Target, ketohydroxyglutarate aldolase from Actinopolyspora: MSDRIVVTLDDEGAADIASVSEELRRTGMHVDQVLEELGVITGSLGQADFAGLRGIRGIASVDTEETFGIP

Starting nanobody, numbered sequentially along the chain: EVQLVESGGGLVQPGGSLRLSCAASGFTGRILIMAWFRQAPGKEREFVAESRPGRPIKYGASVVGRFTMSRDDSKNTVYLQMNSLRAEDTAVYYCAALIRGPNGANNLYWGQGTLVTVSS

This is the structural model for those sequences.
Amino acid sequence: MSDRIVVTLDDEGAADIASVSEELRRTGMHVDQVLEELGVITGSLGQADFAGLRGIRGIASVDTEETFGIP
Amino acid sequence: EVQLVESGGGLVQPGGSLRLSCAASGFTGRILIMAWFRQAPGKEREFVAESRPGRPIKYGASVVGRFTMSRDDSKNTVYLQMNSLRAEDTAVYYCAALIRGPNGANNLYWGQGTLVTVSS
């Protein structure tokens, strides 16, 4: 089972990715990679929840990585 | 299943050139970004170049003017032409793709990497 997530940023969030990353961490997300040029942040959900993450200013989407093939 | 396969790495002398390829397959939906990154042993991964449909190619500061990224949409392939290579360009080069599925979810995929060695 994986709680890995992919966060994509809108234009405002991408322009201030350091602040968005810090807020994701404060909300409880474990941030693994900050891909500034792509406007993408990856990691694991940690102590956060999707509603909390999606409510942060600058977030376009929060999606779960699917890694297993169970039907 | 999505696969990104890099190729074209090898051993080259300083001042030389190489051309890398990254072919994407097995996806449903739309490619939003194709990008090149590199990672030298013991160092952080570094941005090299990115292509977004309809936008100018962006390059990392360390490679601008020496590397050129291009795209062949008929083959779902991007290329990285690397000229004027230096020892510090030695790294494993990775292709990445951000793909939006038909359900609207965005996913990031990475290739296995191709090794470029610039011998002194």

All structures and binding effects here are computed, not measured.

## Mutant 1

Might the p.Leu32Lys/p.Asn103Asp/p.Asn106Asp nanobody be expected to bind more poorly than its parent, the starting design?

Yes, much poorer binding is expected, so the parent stays. In CDR3, Asp106 keeps the backbone hydrogen bond to target Asp63 but loses asparagine's packing against target Thr8. Binder positions 32 and 103 make no steady contact before or after, while binder Glu50 gains one with target Leu38. New negative charge near Asp63 may be repelled, although no swap is tested alone.

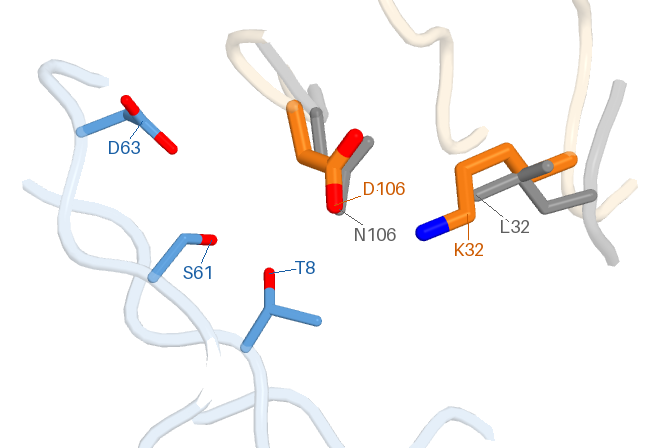
Swaps p.Asn106Asp/p.Leu32Lys with target Thr8, Ser61 and Asp63; old side chains are gray, new ones orange and target residues blue. The close-ups each come from a single predicted structure, whose polar contacts are dashed; the text counts only contacts that most of the models share.

## Mutant 2

Is there reason to worry that p.Ile33Tyr/p.Asn106Tyr might wreck binding?

Yes, binding is predicted to worsen greatly, and neither swap is kept. In the parent, Ile33 of CDR1 rests against target Leu38, and Asn106 against target Thr8. The mutant cannot be placed reliably on the target. A tyrosine ring may be too bulky at either site.

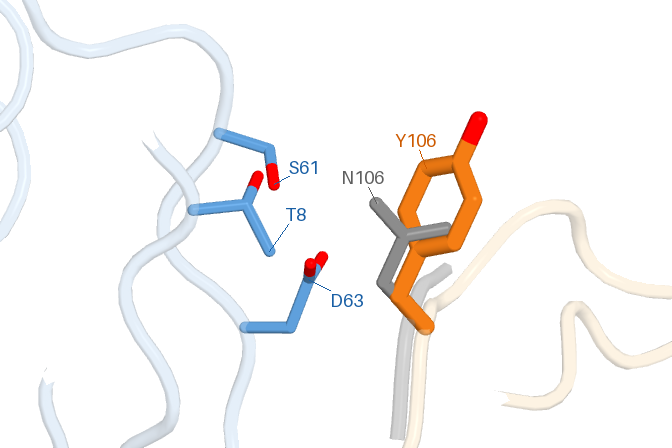
Swap p.Asn106Tyr, laid onto the parent's pose, with target Thr8, Ser61 and Asp63.

## Mutant 3

Which better describes the p.Ala105Pro mutant: a stronger binder than the parent, or a weaker one?

A weaker one, by prediction, so alanine stays. Proline still touches target Asp63 from CDR3, but binder Leu98 and Asn106 both lose contact with target Thr8. Proline's ring restricts the backbone, which may shift other parts of the loop.

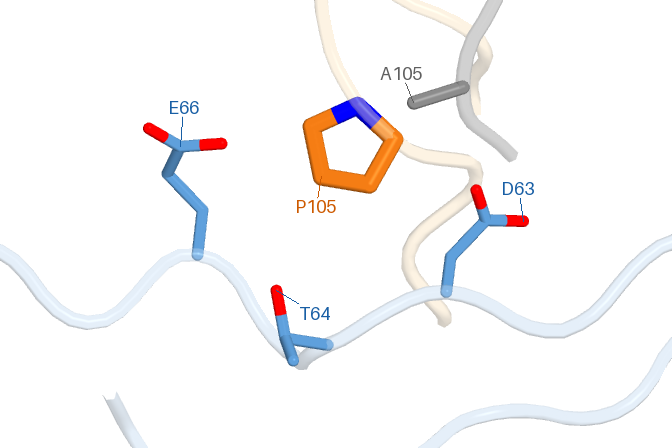
Swap p.Ala105Pro with target Asp63, Thr64 and Glu66.

## Mutant 4

Which word fits the p.Asn106Lys mutant's binding: stronger or weaker?

Stronger, as modelled, and this becomes the parent. Like asparagine, Lys106 lies against target Thr8 and hydrogen-bonds through its backbone to target Asp63. Elsewhere, framework Trp110 gains contact with target Leu35. A positive charge may suit the acidic Asp63 nearby, but no salt bridge appears, and the unchanged local contacts do not explain the gain.

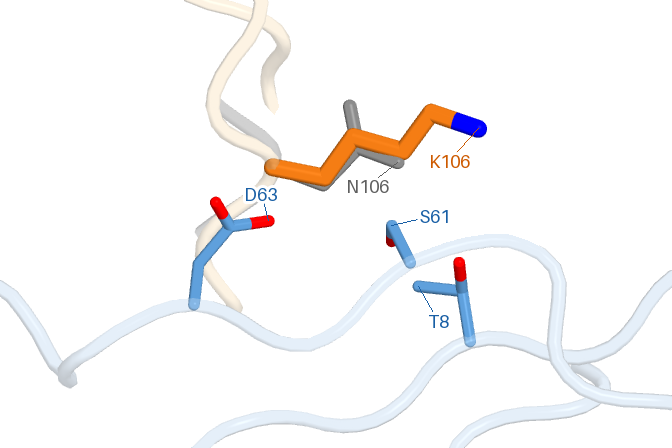
Swap p.Asn106Lys with target Thr8, Ser61 and Asp63.

## Mutant 5

What is the verdict on p.Leu98Asn/p.Leu108Val: a help, a hindrance, or neither for binding?

A major predicted hindrance, so the parent stands. Its CDR3 Leu98 meets target Thr8 and Val40, and its Leu108 meets target Leu35. With one leucine made polar and the other shortened, no dependable binding arrangement emerges. Either swap could leave this largely nonpolar surface poorly covered.

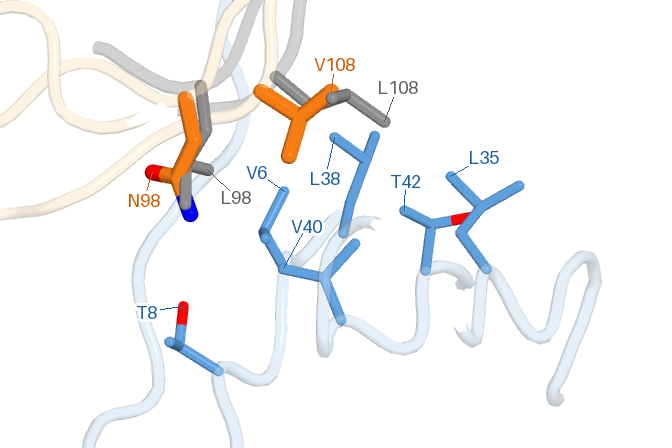
Swaps p.Leu108Val/p.Leu98Asn with target Val6, Thr8, Leu35, Leu38, Val40 and Thr42.

## Mutant 6

Does p.Asn107Leu/p.Leu108Phe reduce how well the binder holds onto the target?

No, the predicted hold becomes firmer, and both swaps carry forward. Binder Asn107 touches target Glu65 and Glu66 and hydrogen-bonds to the latter's backbone. Leu107 gives up that bond but spreads across target Val6, Asp63, Thr64, Glu65 and Phe68. Next door, where leucine reaches only target Leu35, Phe108 adds Val6, Leu38, Val40 and Thr42. Burying more nonpolar surface probably helps, though the credit cannot be divided between the swaps.

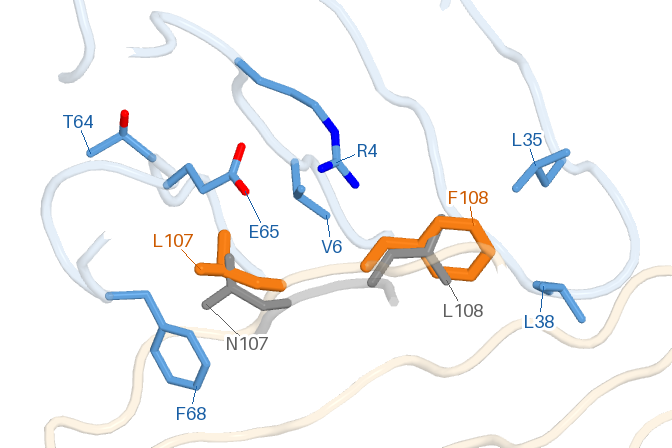
Swaps p.Leu108Phe/p.Asn107Leu with target Arg4, Val6, Leu35, Leu38, Thr64, Glu65 and Phe68.

## Mutant 7

Might the p.Lys106Gln/p.Leu107Val mutant be expected to bind the target more poorly?

Yes, far poorer binding is expected, and the swaps are dropped. Binder Gln106 only grazes target Thr8, Ser61 and Asp63, without lysine's backbone hydrogen bond. Val107 trades leucine's broad packing for a faint touch on target Asp63 and Thr64. Binder Leu98, Ala105 and Phe108 also lose target Val40, Asp63 and Thr42, respectively, suggesting that much of CDR3 loosens.

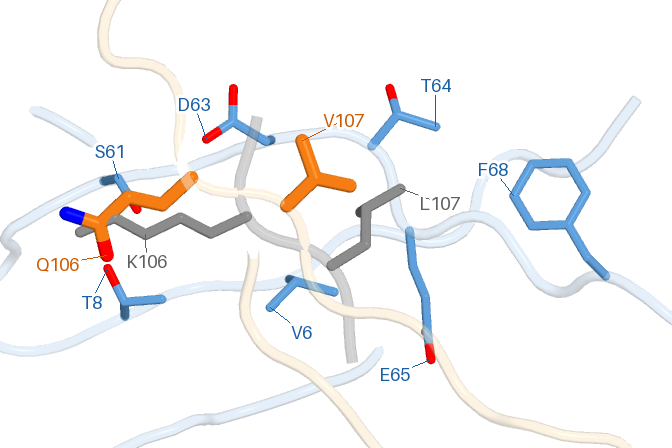
Swaps p.Leu107Val/p.Lys106Gln with target Val6, Thr8, Ser61, Asp63, Thr64, Glu65 and Phe68.

## Mutant 8

Should we worry that p.Glu50Asp/p.Leu98Ile might wreck binding?

Yes, predicted binding worsens sharply, so the parent remains. Its CDR2 Glu50 leans on target Leu38, and its Leu98 on target Thr8 and Val40, whereas the mutant finds no convincing fit. Both swaps preserve chemistry but alter shape: aspartate is shorter, and isoleucine branches nearer the backbone. Either difference might spoil close packing.

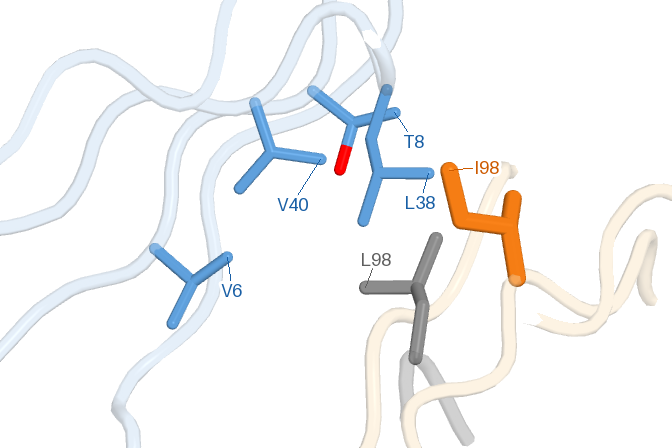
Swap p.Leu98Ile with target Val6, Thr8, Leu38 and Val40.

## Mutant 9

Is the p.Phe108Trp mutant better described as a stronger binder than the parent, or a weaker one?

A much weaker one, as computed, so phenylalanine stays. Binder Phe108 nestles among target Val6, Leu35, Leu38, Val40 and Thr42, but with tryptophan the complex cannot be modelled with confidence. The likely reason is that this patch accommodates a single ring and lacks room for the larger indole.

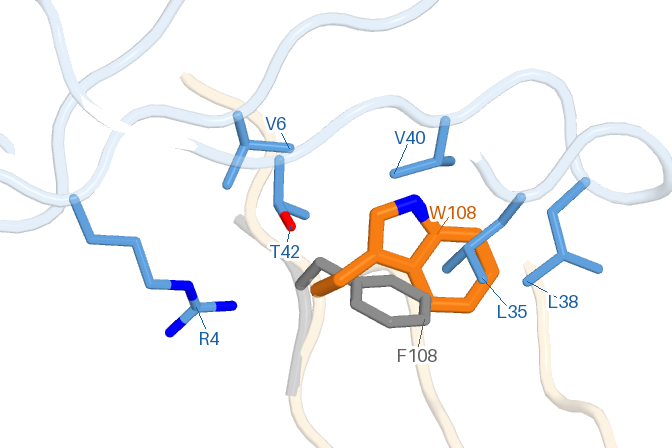
Swap p.Phe108Trp, laid onto the parent's pose, with target Arg4, Val6, Leu35, Leu38, Val40 and Thr42.

## Mutant 10

Stronger or weaker: which word suits the p.Glu50Ser/p.Leu107Ala mutant's binding?

Neither; it is predicted to be about equal, and the parent is retained. Binder Ser50 merely brushes target Glu37 and Leu38, where glutamate packs against Leu38. Of leucine's target partners, Ala107 keeps only Phe68. Binder Leu98 also loses target Val40, and Lys106 loses target Thr8. These thinner contacts do not explain the level result, which suggests that neither original side chain is indispensable.

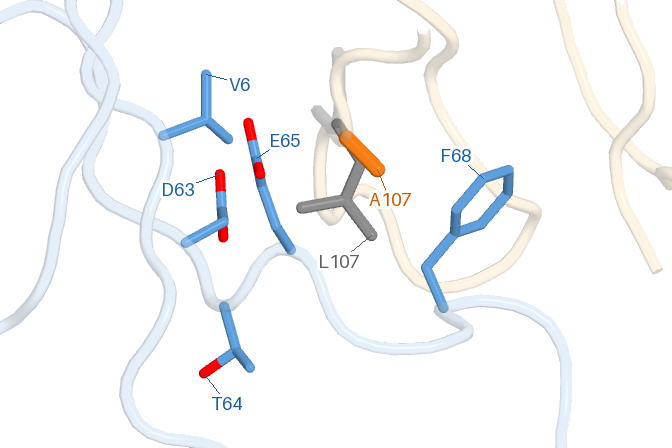
Swap p.Leu107Ala with target Val6, Asp63, Thr64, Glu65 and Phe68.

## Mutant 11

Is p.Ala35Pro/p.Glu50Lys a help, a hindrance, or neither for binding the target?

A large hindrance, by prediction, and it is set aside. Both binder positions still touch target Leu38, and Lys50 adds a hydrogen bond to the backbone of target Glu37. However, binder Ile33 loses its packing against Leu38, and binder Arg52 its bond to that residue's backbone. Proline may distort the binder locally, or lysine may displace the similarly charged Arg52.

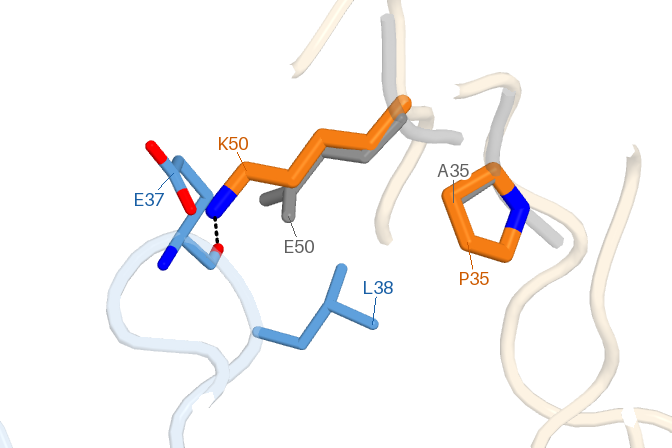
Swaps p.Glu50Lys/p.Ala35Pro with target Glu37 and Leu38.

## Mutant 12

Does p.Lys106Asn loosen the binder's hold on the target?

No, the modelled hold is essentially unaffected, and lysine stays. Binder Asn106 keeps the backbone bond to target Asp63 and exchanges packing against target Thr8 for a hydrogen bond to target Ser61, which may compensate. Lysine's advantage in mutant 4 therefore seems to depend on the surrounding loop, which now carries Leu107 and Phe108.

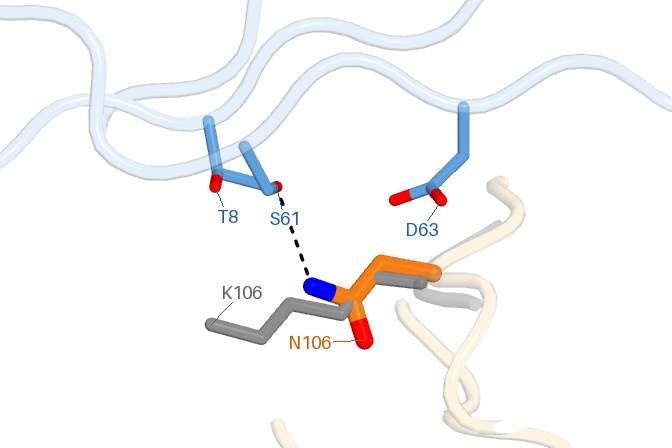
Swap p.Lys106Asn with target Thr8, Ser61 and Asp63.

## Mutant 13

Is there cause to fear that p.Arg52Thr/p.Leu98Asn/p.Lys106Leu might wreck binding?

Yes, binding is predicted to be far worse, so nothing carries forward. In the parent, Arg52 bonds to the backbone of target Leu38, Leu98 covers target Thr8 and Val40, and Lys106 engages target Thr8 and Asp63. The mutant has no trustworthy placement. Threonine's short reach and asparagine's polarity are plausible causes, but the three swaps cannot be separated here.

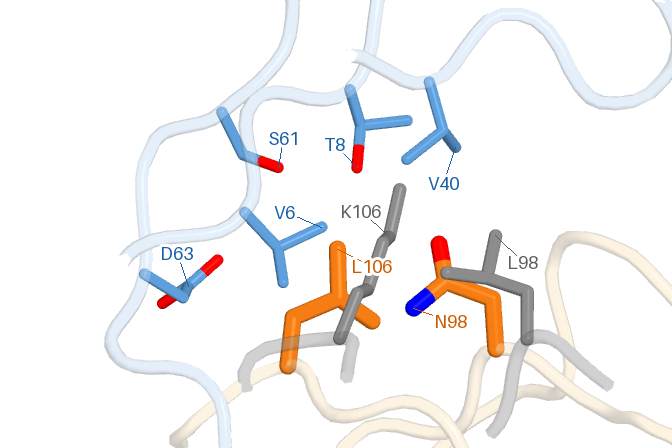
Swaps p.Lys106Leu/p.Leu98Asn with target Val6, Thr8, Val40, Ser61 and Asp63.

## Mutant 14

Which better describes the p.Lys58Arg/p.Gly101Phe/p.Ala105Lys mutant: a stronger binder than the parent, or a weaker one?

A stronger binder, by prediction, and it becomes the parent. In CDR2, Arg58 hydrogen-bonds to the backbone of target Glu37, where lysine has no lasting contact. In CDR3, Gly101 only skims target Phe68, whereas Phe101 settles against the nonpolar target Ile70. Lys105 keeps alanine's contact with target Asp63 and adds a bond to the backbone of target Thr64. Each larger side chain gains a contact, so any of them may contribute.

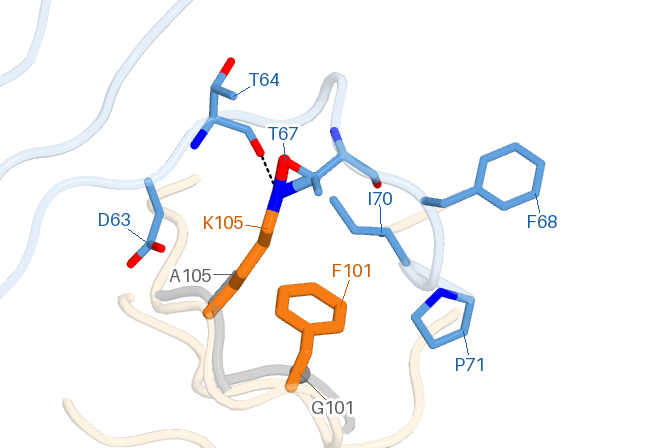
Swaps p.Ala105Lys/p.Gly101Phe with target Asp63, Thr64, Thr67, Phe68, Ile70 and Pro71.

## Mutant 15

Is the p.Arg52Gly mutant a stronger binder than the parent, or a weaker one?

A far weaker one, as modelled, so arginine stays. Binder Arg52 reaches from CDR2 to hydrogen-bond with the backbone of target Leu38. Glycine has no side chain to do this, and no reliable complex is found. The bond may be an anchor, though glycine could also make the loop too flexible.

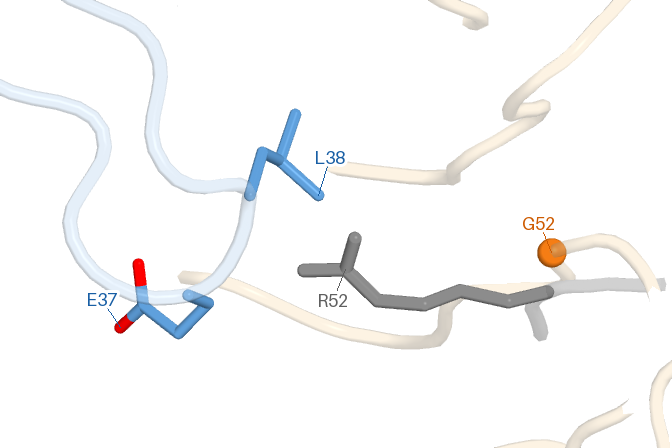
Swap p.Arg52Gly with target Glu37 and Leu38.

## Mutant 16

Which word fits binding after p.Leu107Met: stronger or weaker?

Neither; predicted binding is about equal, and leucine stays. Both side chains lie against target Val6, Asp63, Thr64 and Glu65. Methionine is nonpolar and similar in size, so it probably fills the same space.

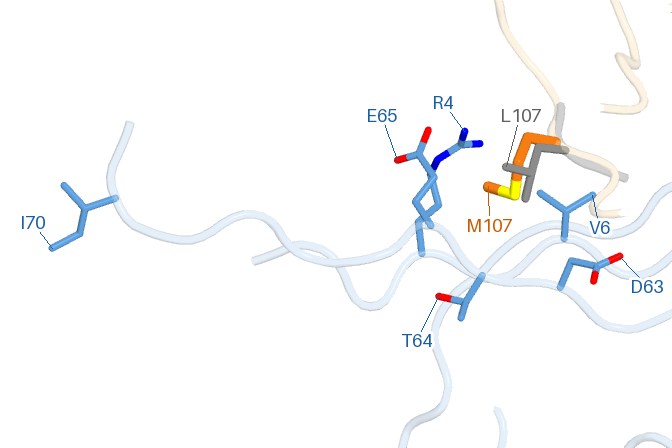
Swap p.Leu107Met with target Arg4, Val6, Asp63, Thr64, Glu65 and Ile70.

## What this target wants

The best design overall is mutant 14, predicted to bind far better than the start through a confidently modelled interface. It carries p.Lys58Arg/p.Gly101Phe/p.Ala105Lys/p.Asn106Lys/p.Asn107Leu/p.Leu108Phe.

Final nanobody: EVQLVESGGGLVQPGGSLRLSCAASGFTGRILIMAWFRQAPGKEREFVAESRPGRPIRYGASVVGRFTMSRDDSKNTVYLQMNSLRAEDTAVYYCAALIRFPNGKKLFYWGQGTLVTVSS

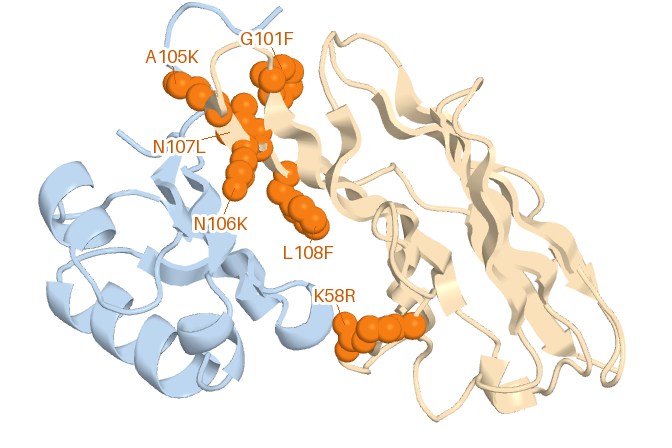
The whole final complex, with the target pale blue, the binder pale orange and side chains that differ from the start as orange spheres.

The predictions favor closely fitted nonpolar side chains over the target's Val6, Thr8, Leu35, Leu38 and Val40. Binder Phe108 and Leu98 supply much of this cover, supported by Ile33, Ala35, Phe37 and Trp110. Binder position 107 accepts leucine or methionine, and even alanine when paired with Ser50.

Around this patch, the predictions favor long, basic side chains that hydrogen-bond to the target's backbone: binder Arg52 to Leu38, Arg58 to Glu37 and Lys105 to Thr64. Of these, only Arg52 is tested alone; the others arrive together with Phe101, which covers target Ile70. At binder position 106, lysine and asparagine both preserve the backbone bond to target Asp63.

The clearest binder swaps to avoid are tryptophan at 108, glycine at 52 and, less severely, proline at 105. Combined swaps also counsel, with less certainty, against replacing Leu98, shrinking position 108, placing aspartate or tyrosine at 106, or disturbing the binder's contacts around target Leu38.